# Learning a MORN-Repeat Surface, One Replacement at a Time

A tryptophan on one strand offers this site its broadest aromatic surface. Around it lie other aromatic residues, a leucine, and polar side chains that can hydrogen-bond. Farther along, the surface carries charge of both signs. A binder therefore has to satisfy greasy, polar and charged neighbors at once.

The target is a MORN repeat variant from Bizionia, and the binder is an antibody Fv made of a heavy-chain and a light-chain variable domain. Every structure and outcome below was computed: each effect was judged from a structure prediction model's view of the interface, and no experiment has confirmed any of it.

Target: MKNILAIVLMLTVTFAYSQEASTPPKYEKQGDFIIATYFHDNGAIAQKGQFNENNKLEGTWVSYDKTGNKQALSQYRNGIKVGTWLFWQDNNLREVDYNNNVIENVGEWTNKTQVAISN

Starting design: VH: QVQLQQPGSELVRPGASVKLSCKASGYTFFNDDMHWVKQRPGQGLEWIGNIEPDFGLTNYNEKFKRKATLTVDTSSNTAYMELSSLTSEDSAVYFCTVLYQPYWGQGTSVTVSS VL: DVVMTQTPLSLPVSLGDQASISCRSSQSLVNSNGNNQLHWYLQKPGQSPKLLIYKASNRASGVPDRFSGSGSGTDFTLKISRVEAEDLGVYFCSQQLQLPLTFGGGTKLEIK

Predicted starting complex, target first:
Amino acid sequence: MKNILAIVLMLTVTFAYSQEASTPPKYEKQGDFIIATYFHDNGAIAQKGQFNENNKLEGTWVSYDKTGNKQALSQYRNGIKVGTWLFWQDNNLREVDYNNNVIENVGEWTNKTQVAISN
Amino acid sequence: QVQLQQPGSELVRPGASVKLSCKASGYTFFNDDMHWVKQRPGQGLEWIGNIEPDFGLTNYNEKFKRKATLTVDTSSNTAYMELSSLTSEDSAVYFCTVLYQPYWGQGTSVTVSS
Amino acid sequence: DVVMTQTPLSLPVSLGDQASISCRSSQSLVNSNGNNQLHWYLQKPGQSPKLLIYKASNRASGVPDRFSGSGSGTDFTLKISRVEAEDLGVYFCSQQLQLPLTFGGGTKLEIK
């Protein structure tokens, strides 16, 4: 049963997507932040990060595949895309630099060798 | 080969709503925002907003904030834009686009007619 | 909002002519890294826009070298050294420094 990874990654998600048991999202208060953990249908961590006191995405968020490998590193400040984002897809690493939700730079590497640069 | 597939045209009545689709095929992109752009004859290009696929976070041009609603269905790799309370001012071609190596849909021509 | 002003609105040419299109922004498009977040698109009749030039002066993949971009800050220029029939259409500049993303009004390159 193919689970809907992207639906699980959405913040509105408290779903069970298969007839197999699914682990509900986990929220834990830590100071002024809420630490959130979302799970794949196999129980592995799908995403982890935090919300600030205004319930906005904050700091580093990490996405994983079903085998526990990182798929993405994301950076947020008060729900706004900022900083350097990393995406791992097959043998590619894509680096995207954001300034206030706008891409400033993109780089790609195959086997960690840069293969393309675009906006 | 990457494609953004949009229906060619939509004919709708004033006051109604229409939901435009943009289906991506031929690639997998995490966290690539889908942007929507309006083009009326003689008015040039206007950015409507974008949506990121992981959390459904949206940014709207203030001009369209009460006109357009952006959603995404990642299981079908399809982005949607719903236009509400249609008037003749909404008659235009609407493009979806991803800005990385940019890919553009062919556009959907929306005609609002009595 | 960043206002983008293009001139001319219409640019009639003969094939083989040099063409020059100006784009001016209401504020600097230089980001914190020193890059100009100004891009040029061509929209041919009946088609969607295609990227020609990114970050003011870099040609996109597959764009002929007769296209060049220049300028910095608030004033930018797109030049076509020898216009060919495939170059006809409407040219737009676009700023991607801040939201909302904004476009120039367009320049229609057409045969006399």

Residues are numbered sequentially along each chain. The tryptophan is target W61. In the starting model, heavy-chain F55 packed against it, heavy-chain D33 formed a salt bridge with target K81, and light-chain N31 and Q37 hydrogen-bonded to target E104. This design was the first baseline. Each trial altered the current baseline, and a replacement was carried forward only if the prediction favored it.

## 1. Heavy-chain F55D

Heavy-chain F55 sat in CDR-H2, packed against target L11, Q47, L57, W61 and Y76. The replacement put a short, negatively charged aspartate there.

The short version for F55D: likely worse binding. The baseline stayed as it was.

The model gave no dependable placement for D55, so its new contacts cannot be described. A likely reason is that a charged side chain is a poor substitute for an aromatic ring among hydrophobic and aromatic neighbors.

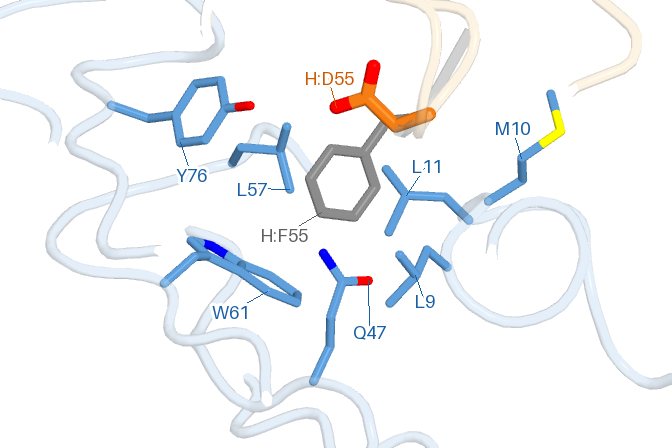
Heavy-chain F55D laid onto the earlier pose, with the old side chain in gray, the new one in orange and target residues including L57, W61 and Y76 in blue. The close-ups each come from a single predicted structure, whose polar contacts are dashed; only those that persist from model to model count as bonds in the text.

## 2. Heavy-chain F55S

The same phenylalanine, with the same packing against target L11, Q47, L57, W61 and Y76, was next replaced by serine, which is small, polar and uncharged.

For F55S, predicted binding to the target was lower, and F55 remained in the baseline.

Again the new side chain could not be placed reliably. Serine has no charge, so charge alone would not account for both results. The loss of a large hydrophobic surface probably mattered too.

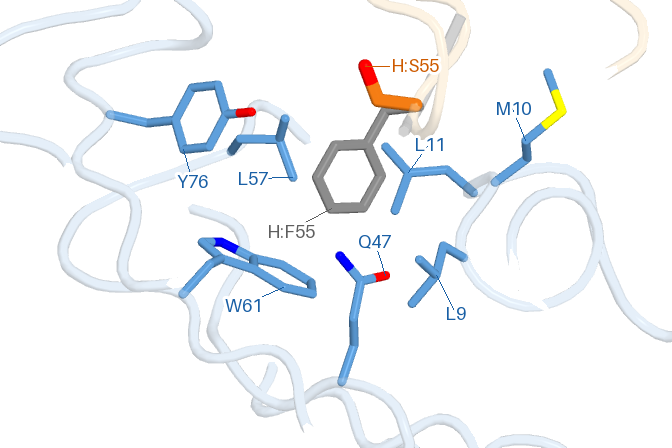
Heavy-chain F55S laid onto the earlier pose, with target Q47, L57, W61 and Y76 among the residues drawn.

## 3. Light-chain Q98F

Light-chain Q98 lay in CDR-L3 and made only marginal contact with target V102. Its neighbor, light-chain L99, packed on that same valine. The replacement exchanged a polar side chain for a large aromatic one.

What Q98F did to binding, by prediction, was weaken it. Q98 was kept.

No trustworthy position emerged for F98, and the contacts do not explain the result. A hydrophobic target residue nearby was evidently not enough to make phenylalanine favorable in the prediction.

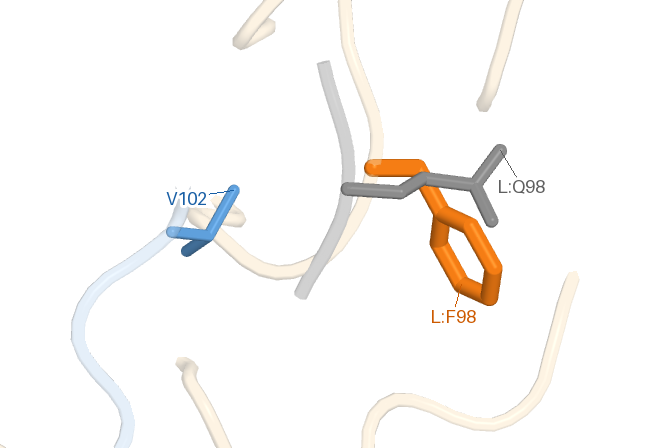
Light-chain Q98F laid onto the earlier pose, beside target V102.

## 4. Light-chain Y54D

Light-chain Y54 belonged to the framework, outside the CDR loops, and only grazed target I117 and N119. The replacement removed its aromatic ring and introduced a negative charge.

Y54D appeared to impair binding to the target in the model, so the baseline was unchanged.

D54 had no confident placement. Aspartate may have suited the neighborhood of hydrophobic I117 less well than tyrosine, but the original contact was so slight that this remains tentative.

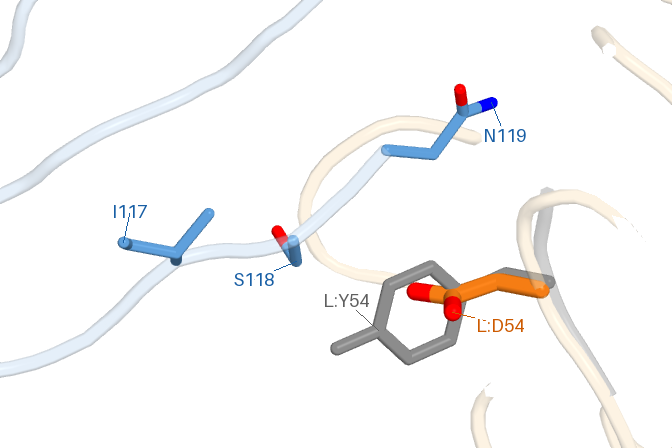
Light-chain Y54D laid onto the earlier pose, with target I117, S118 and N119 drawn.

## 5. Heavy-chain D32E/D54R/Y100F

Three heavy-chain replacements were made together. D32, in CDR-H1, formed a salt bridge with target R94. D54, in CDR-H2, made little contact beyond a brush with target Q47. Y100, in CDR-H3, packed on target R94, V106 and E108 and hydrogen-bonded to E108.

Re: D32E/D54R/Y100F on this binder, the prediction was that it bound the target much more tightly. All three replacements entered the baseline.

The modelled pose shifted. E32 kept the salt bridge with R94, while R54 packed on Q47 and hydrogen-bonded to Q47 and S63. F100 packed on R94 and V106, and its backbone hydrogen-bonded to target S118. Elsewhere, heavy-chain F30 now packed on Q47, and heavy-chain E52 packed on and hydrogen-bonded to Y76. Arginine's long, polar side chain plausibly suited Q47 and S63, but the trial cannot divide the gain among the three replacements.

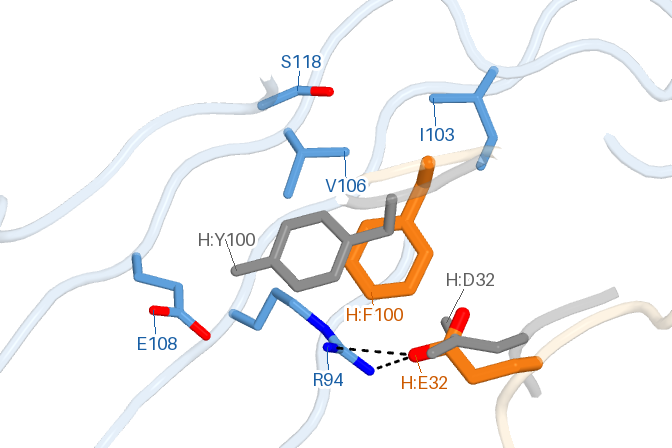
Heavy-chain D32E and Y100F, with target R94, I103, V106, E108 and S118 drawn.

## 6. Light-chain S32Y

Light-chain S32, in CDR-L1, lay at the edge of target E104 with little contact. Tyrosine would add an aromatic ring while retaining a hydroxyl group.

The short version for S32Y: likely worse binding. S32 stayed.

Y32 touched E104 just as lightly as serine had. The contacts therefore do not explain the decline; they show only that the added bulk gained no clear new partner.

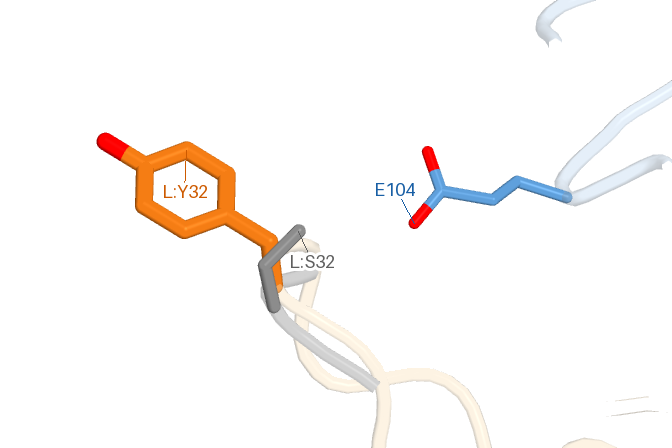
Light-chain S32Y beside target E104.

## 7. Heavy-chain F55M

In the shifted pose, heavy-chain F55 packed on target Q47, L57, W61 and Y76. Methionine would keep the site hydrophobic but replace the rigid ring with a flexible chain.

For F55M, binding to the target was predicted to be lower, and the baseline kept F55.

M55 still packed on L57 and W61, but no longer on Q47 or Y76. Heavy-chain R54 gained hydrogen bonds to S74 and Y76, and light-chain S32 gained one to E104. Against that, F30 lost its packing on Q47, E52 its packing on Y76, and light-chain K55 its hydrogen bond to N105. Together with the aspartate and serine results, this suggests that the position favors a broad aromatic surface, not merely a hydrophobic one.

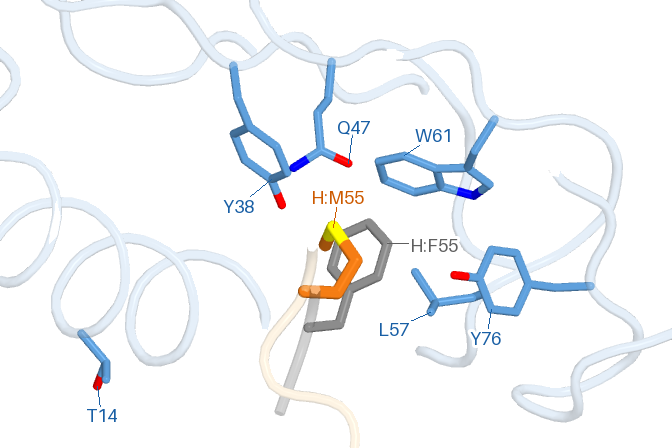
Heavy-chain F55M, with target Q47, L57, W61 and Y76 among the residues drawn.

## 8. Light-chain N33Y

Light-chain N33, in CDR-L1, had only a glancing contact with target E104. The replacement was tyrosine, a larger side chain that can both pack and hydrogen-bond.

What N33Y did to predicted binding was strengthen it. Y33 joined the baseline.

Y33 hydrogen-bonded to target D97 and packed on D97, E104 and N105. Nearby, light-chain N31 and S32 gained hydrogen bonds to E104, while Q37 lost its bond to the E104 backbone and K55 its bond to N105. Tyrosine's reach and mixed character probably helped it engage this polar patch.

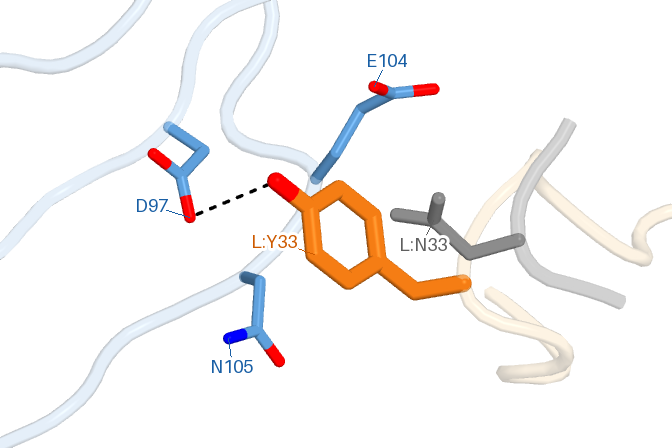
Light-chain N33Y, with target D97, E104 and N105 drawn.

## 9. Light-chain Y33K

The new tyrosine, with its hydrogen bond to D97 and its packing on D97, E104 and N105, was then replaced by positively charged lysine.

Y33K appeared to have almost no effect on predicted binding to the target. The baseline retained Y33.

K33 formed a salt bridge with D97 and packed on it, but the packing on E104 and N105 was gone. Charge attraction may have roughly compensated for the lost aromatic contact.

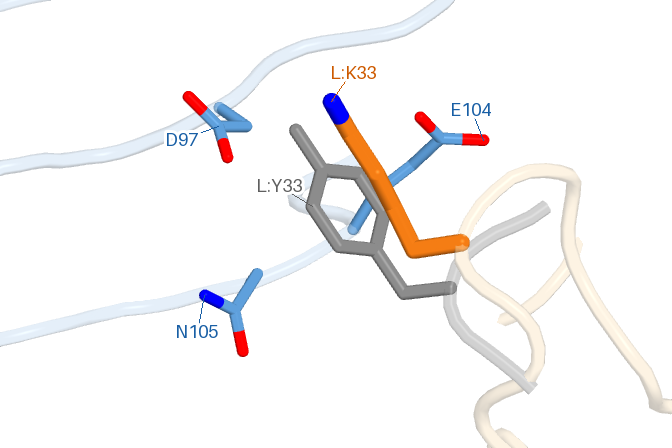
Light-chain Y33K, with target D97, E104 and N105 drawn.

## 10. Heavy-chain E32G/R54D with light-chain Q37N

This trial combined three replacements. Heavy-chain E32 held a salt bridge with target R94, heavy-chain R54 hydrogen-bonded to Q47 and S63, and the side chain of light-chain Q37, in CDR-L1, hydrogen-bonded to the backbone of target I103.

Re: E32G/R54D/Q37N on this binder, the model predicted that it bound the target far more loosely. None was carried forward.

None of the three new side chains had a reliable placement. Glycine cannot supply glutamate's charge, aspartate reverses arginine's, and asparagine is shorter than glutamine. Any of these could have contributed, and the trial does not separate them.

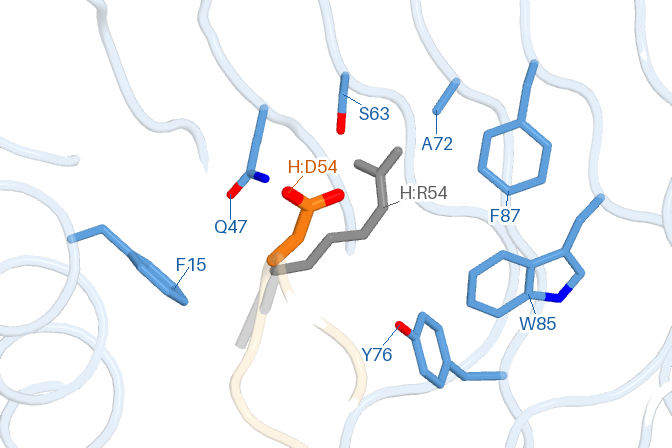
Heavy-chain R54D, with target Q47, S63, A72 and Y76 among the residues drawn.

## 11. Light-chain S32D

In the current baseline, light-chain S32 hydrogen-bonded to target E104. Aspartate would place a negative charge near that negatively charged residue.

The short version for S32D: likely little change in binding. S32 remained.

D32 sat close to E104 with like charge, and the hydrogen bond was no longer present. That would ordinarily look unfavorable, so the contacts do not explain the near-even result.

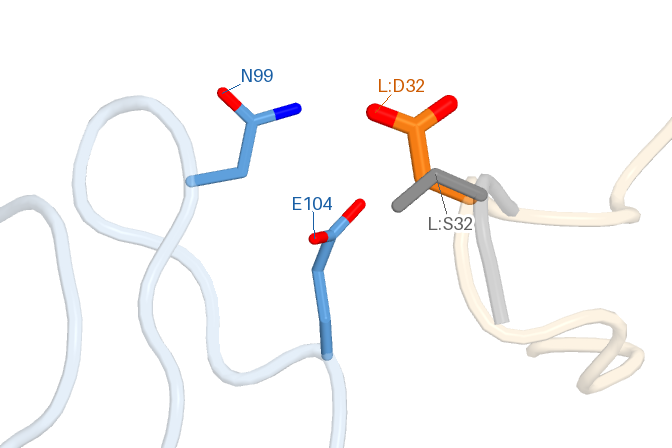
Light-chain S32D, with target N99 and E104 drawn.

## 12. Light-chain S32T

The same serine, still hydrogen-bonded to E104, was replaced by threonine, which keeps the hydroxyl and adds a methyl group.

For S32T, predicted binding to the target held about steady, and the baseline kept serine.

T32 preserved the hydrogen bond to E104. The similar chemistry of the two side chains probably accounts for the similar result.

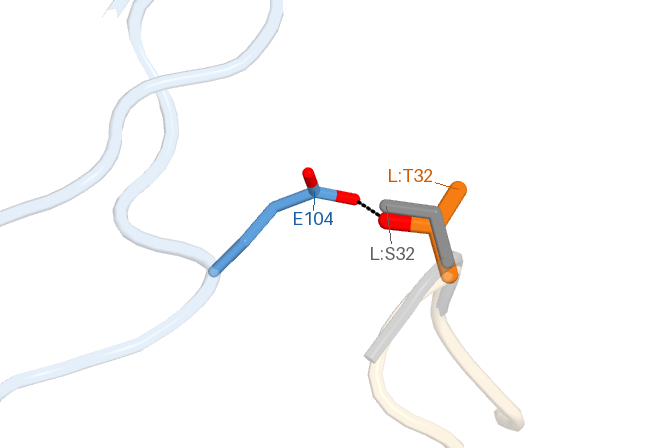
Light-chain S32T beside target E104.

## 13. Heavy-chain N31Y

Heavy-chain N31, in CDR-H1, packed on target F87. Tyrosine would bring an aromatic ring to that neighbor and keep some polar character.

What N31Y did to binding, according to the model, was strengthen it. Y31 entered the baseline.

The pose shifted again. Y31 packed on A72 and F87 and hydrogen-bonded to S63 and Q71. Heavy-chain R54 gained packing on Q47 and a hydrogen bond to S74, while E32 lost its salt bridge with R94. Tyrosine likely suited this mixed surface because it could pack and hydrogen-bond at once.

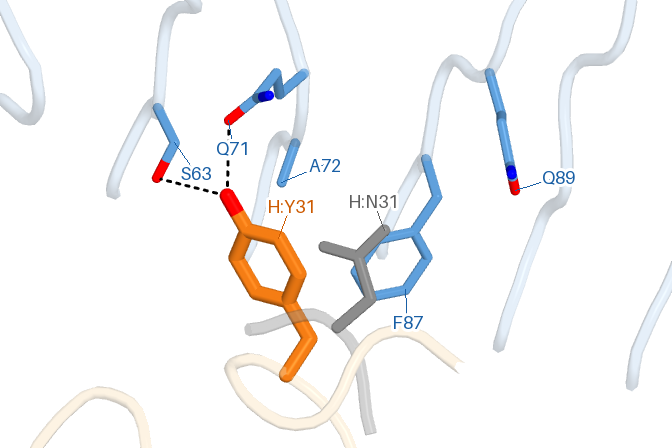
Heavy-chain N31Y, with target S63, Q71, A72, F87 and Q89 drawn.

## 14. Light-chain N35T

The side chain of light-chain N35, in CDR-L1, hydrogen-bonded to the backbone of target E104. Threonine is also polar, but shorter.

N35T appeared to leave predicted binding to the target about the same, and N35 stayed in the baseline.

T35 made only faint contact with E104. The lost hydrogen bond apparently carried little weight in the prediction, though the contacts do not show why.

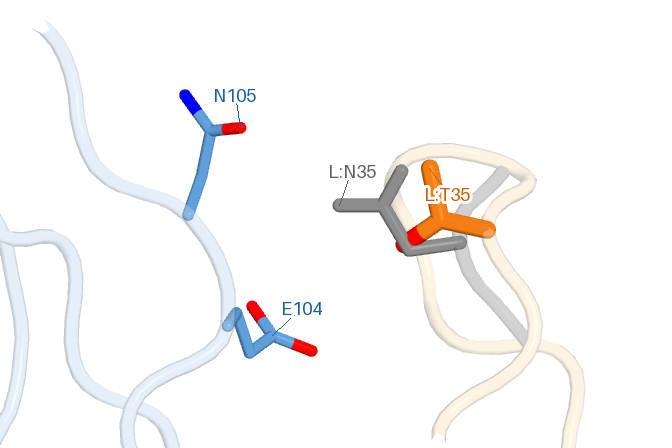
Light-chain N35T, with target E104 and N105 drawn.

## The final design

The best design was the baseline established by heavy-chain N31Y. It combined heavy-chain N31Y, D32E, D54R and Y100F with light-chain N33Y, and its predicted binding was far better than that of the start.

Final design: VH: QVQLQQPGSELVRPGASVKLSCKASGYTFFYEDMHWVKQRPGQGLEWIGNIEPRFGLTNYNEKFKRKATLTVDTSSNTAYMELSSLTSEDSAVYFCTVLFQPYWGQGTSVTVSS VL: DVVMTQTPLSLPVSLGDQASISCRSSQSLVNSYGNNQLHWYLQKPGQSPKLLIYKASNRASGVPDRFSGSGSGTDFTLKISRVEAEDLGVYFCSQQLQLPLTFGGGTKLEIK

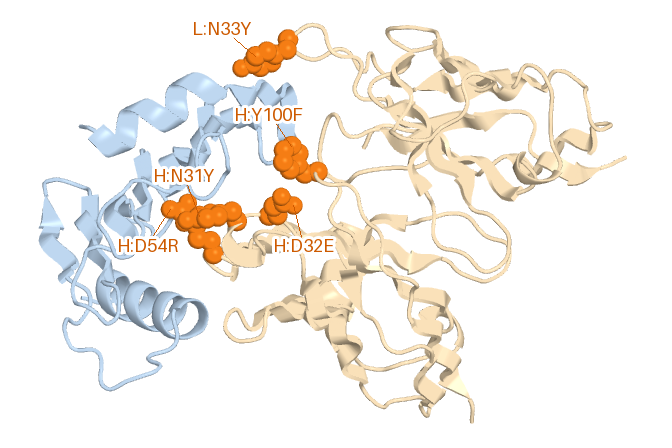
The complete final complex, with the target in pale blue, the binder in pale orange and the side chains that differ from the start as orange spheres.

## What this target wants from a binder

The predictions favored an aromatic anchor at heavy-chain 55, facing target L57, W61 and Y76. Phenylalanine outperformed aspartate, serine and methionine there, so charge, small size and loss of the ring were all best avoided.

At heavy-chain 31, tyrosine was favored over asparagine, with F87 and A72 to pack on and S63 and Q71 within hydrogen-bonding reach. At light-chain 33, tyrosine improved on asparagine, and lysine performed about as well as tyrosine. That position seemed to want a larger side chain able to engage acidic D97.

Arginine at heavy-chain 54 fitted the polar group Q47, S63 and S74, but its benefit was never isolated. The same doubt covers heavy-chain E32 and F100 and light-chain Q37. E32 in particular had no salt bridge with R94 in the final model.

Light-chain 32 tolerated serine, threonine or aspartate once Y33 was present, whereas tyrosine had looked worse in the earlier baseline. Light-chain 35 accepted threonine. Phenylalanine at light-chain 98 and aspartate at light-chain 54 were disfavored.

Other modelled contacts were never tested by replacement: heavy-chain D33 and E52 with K81, heavy-chain N59 with N101, and light-chain L99 with V102. Preserving them is a sensible default, not a demonstrated requirement.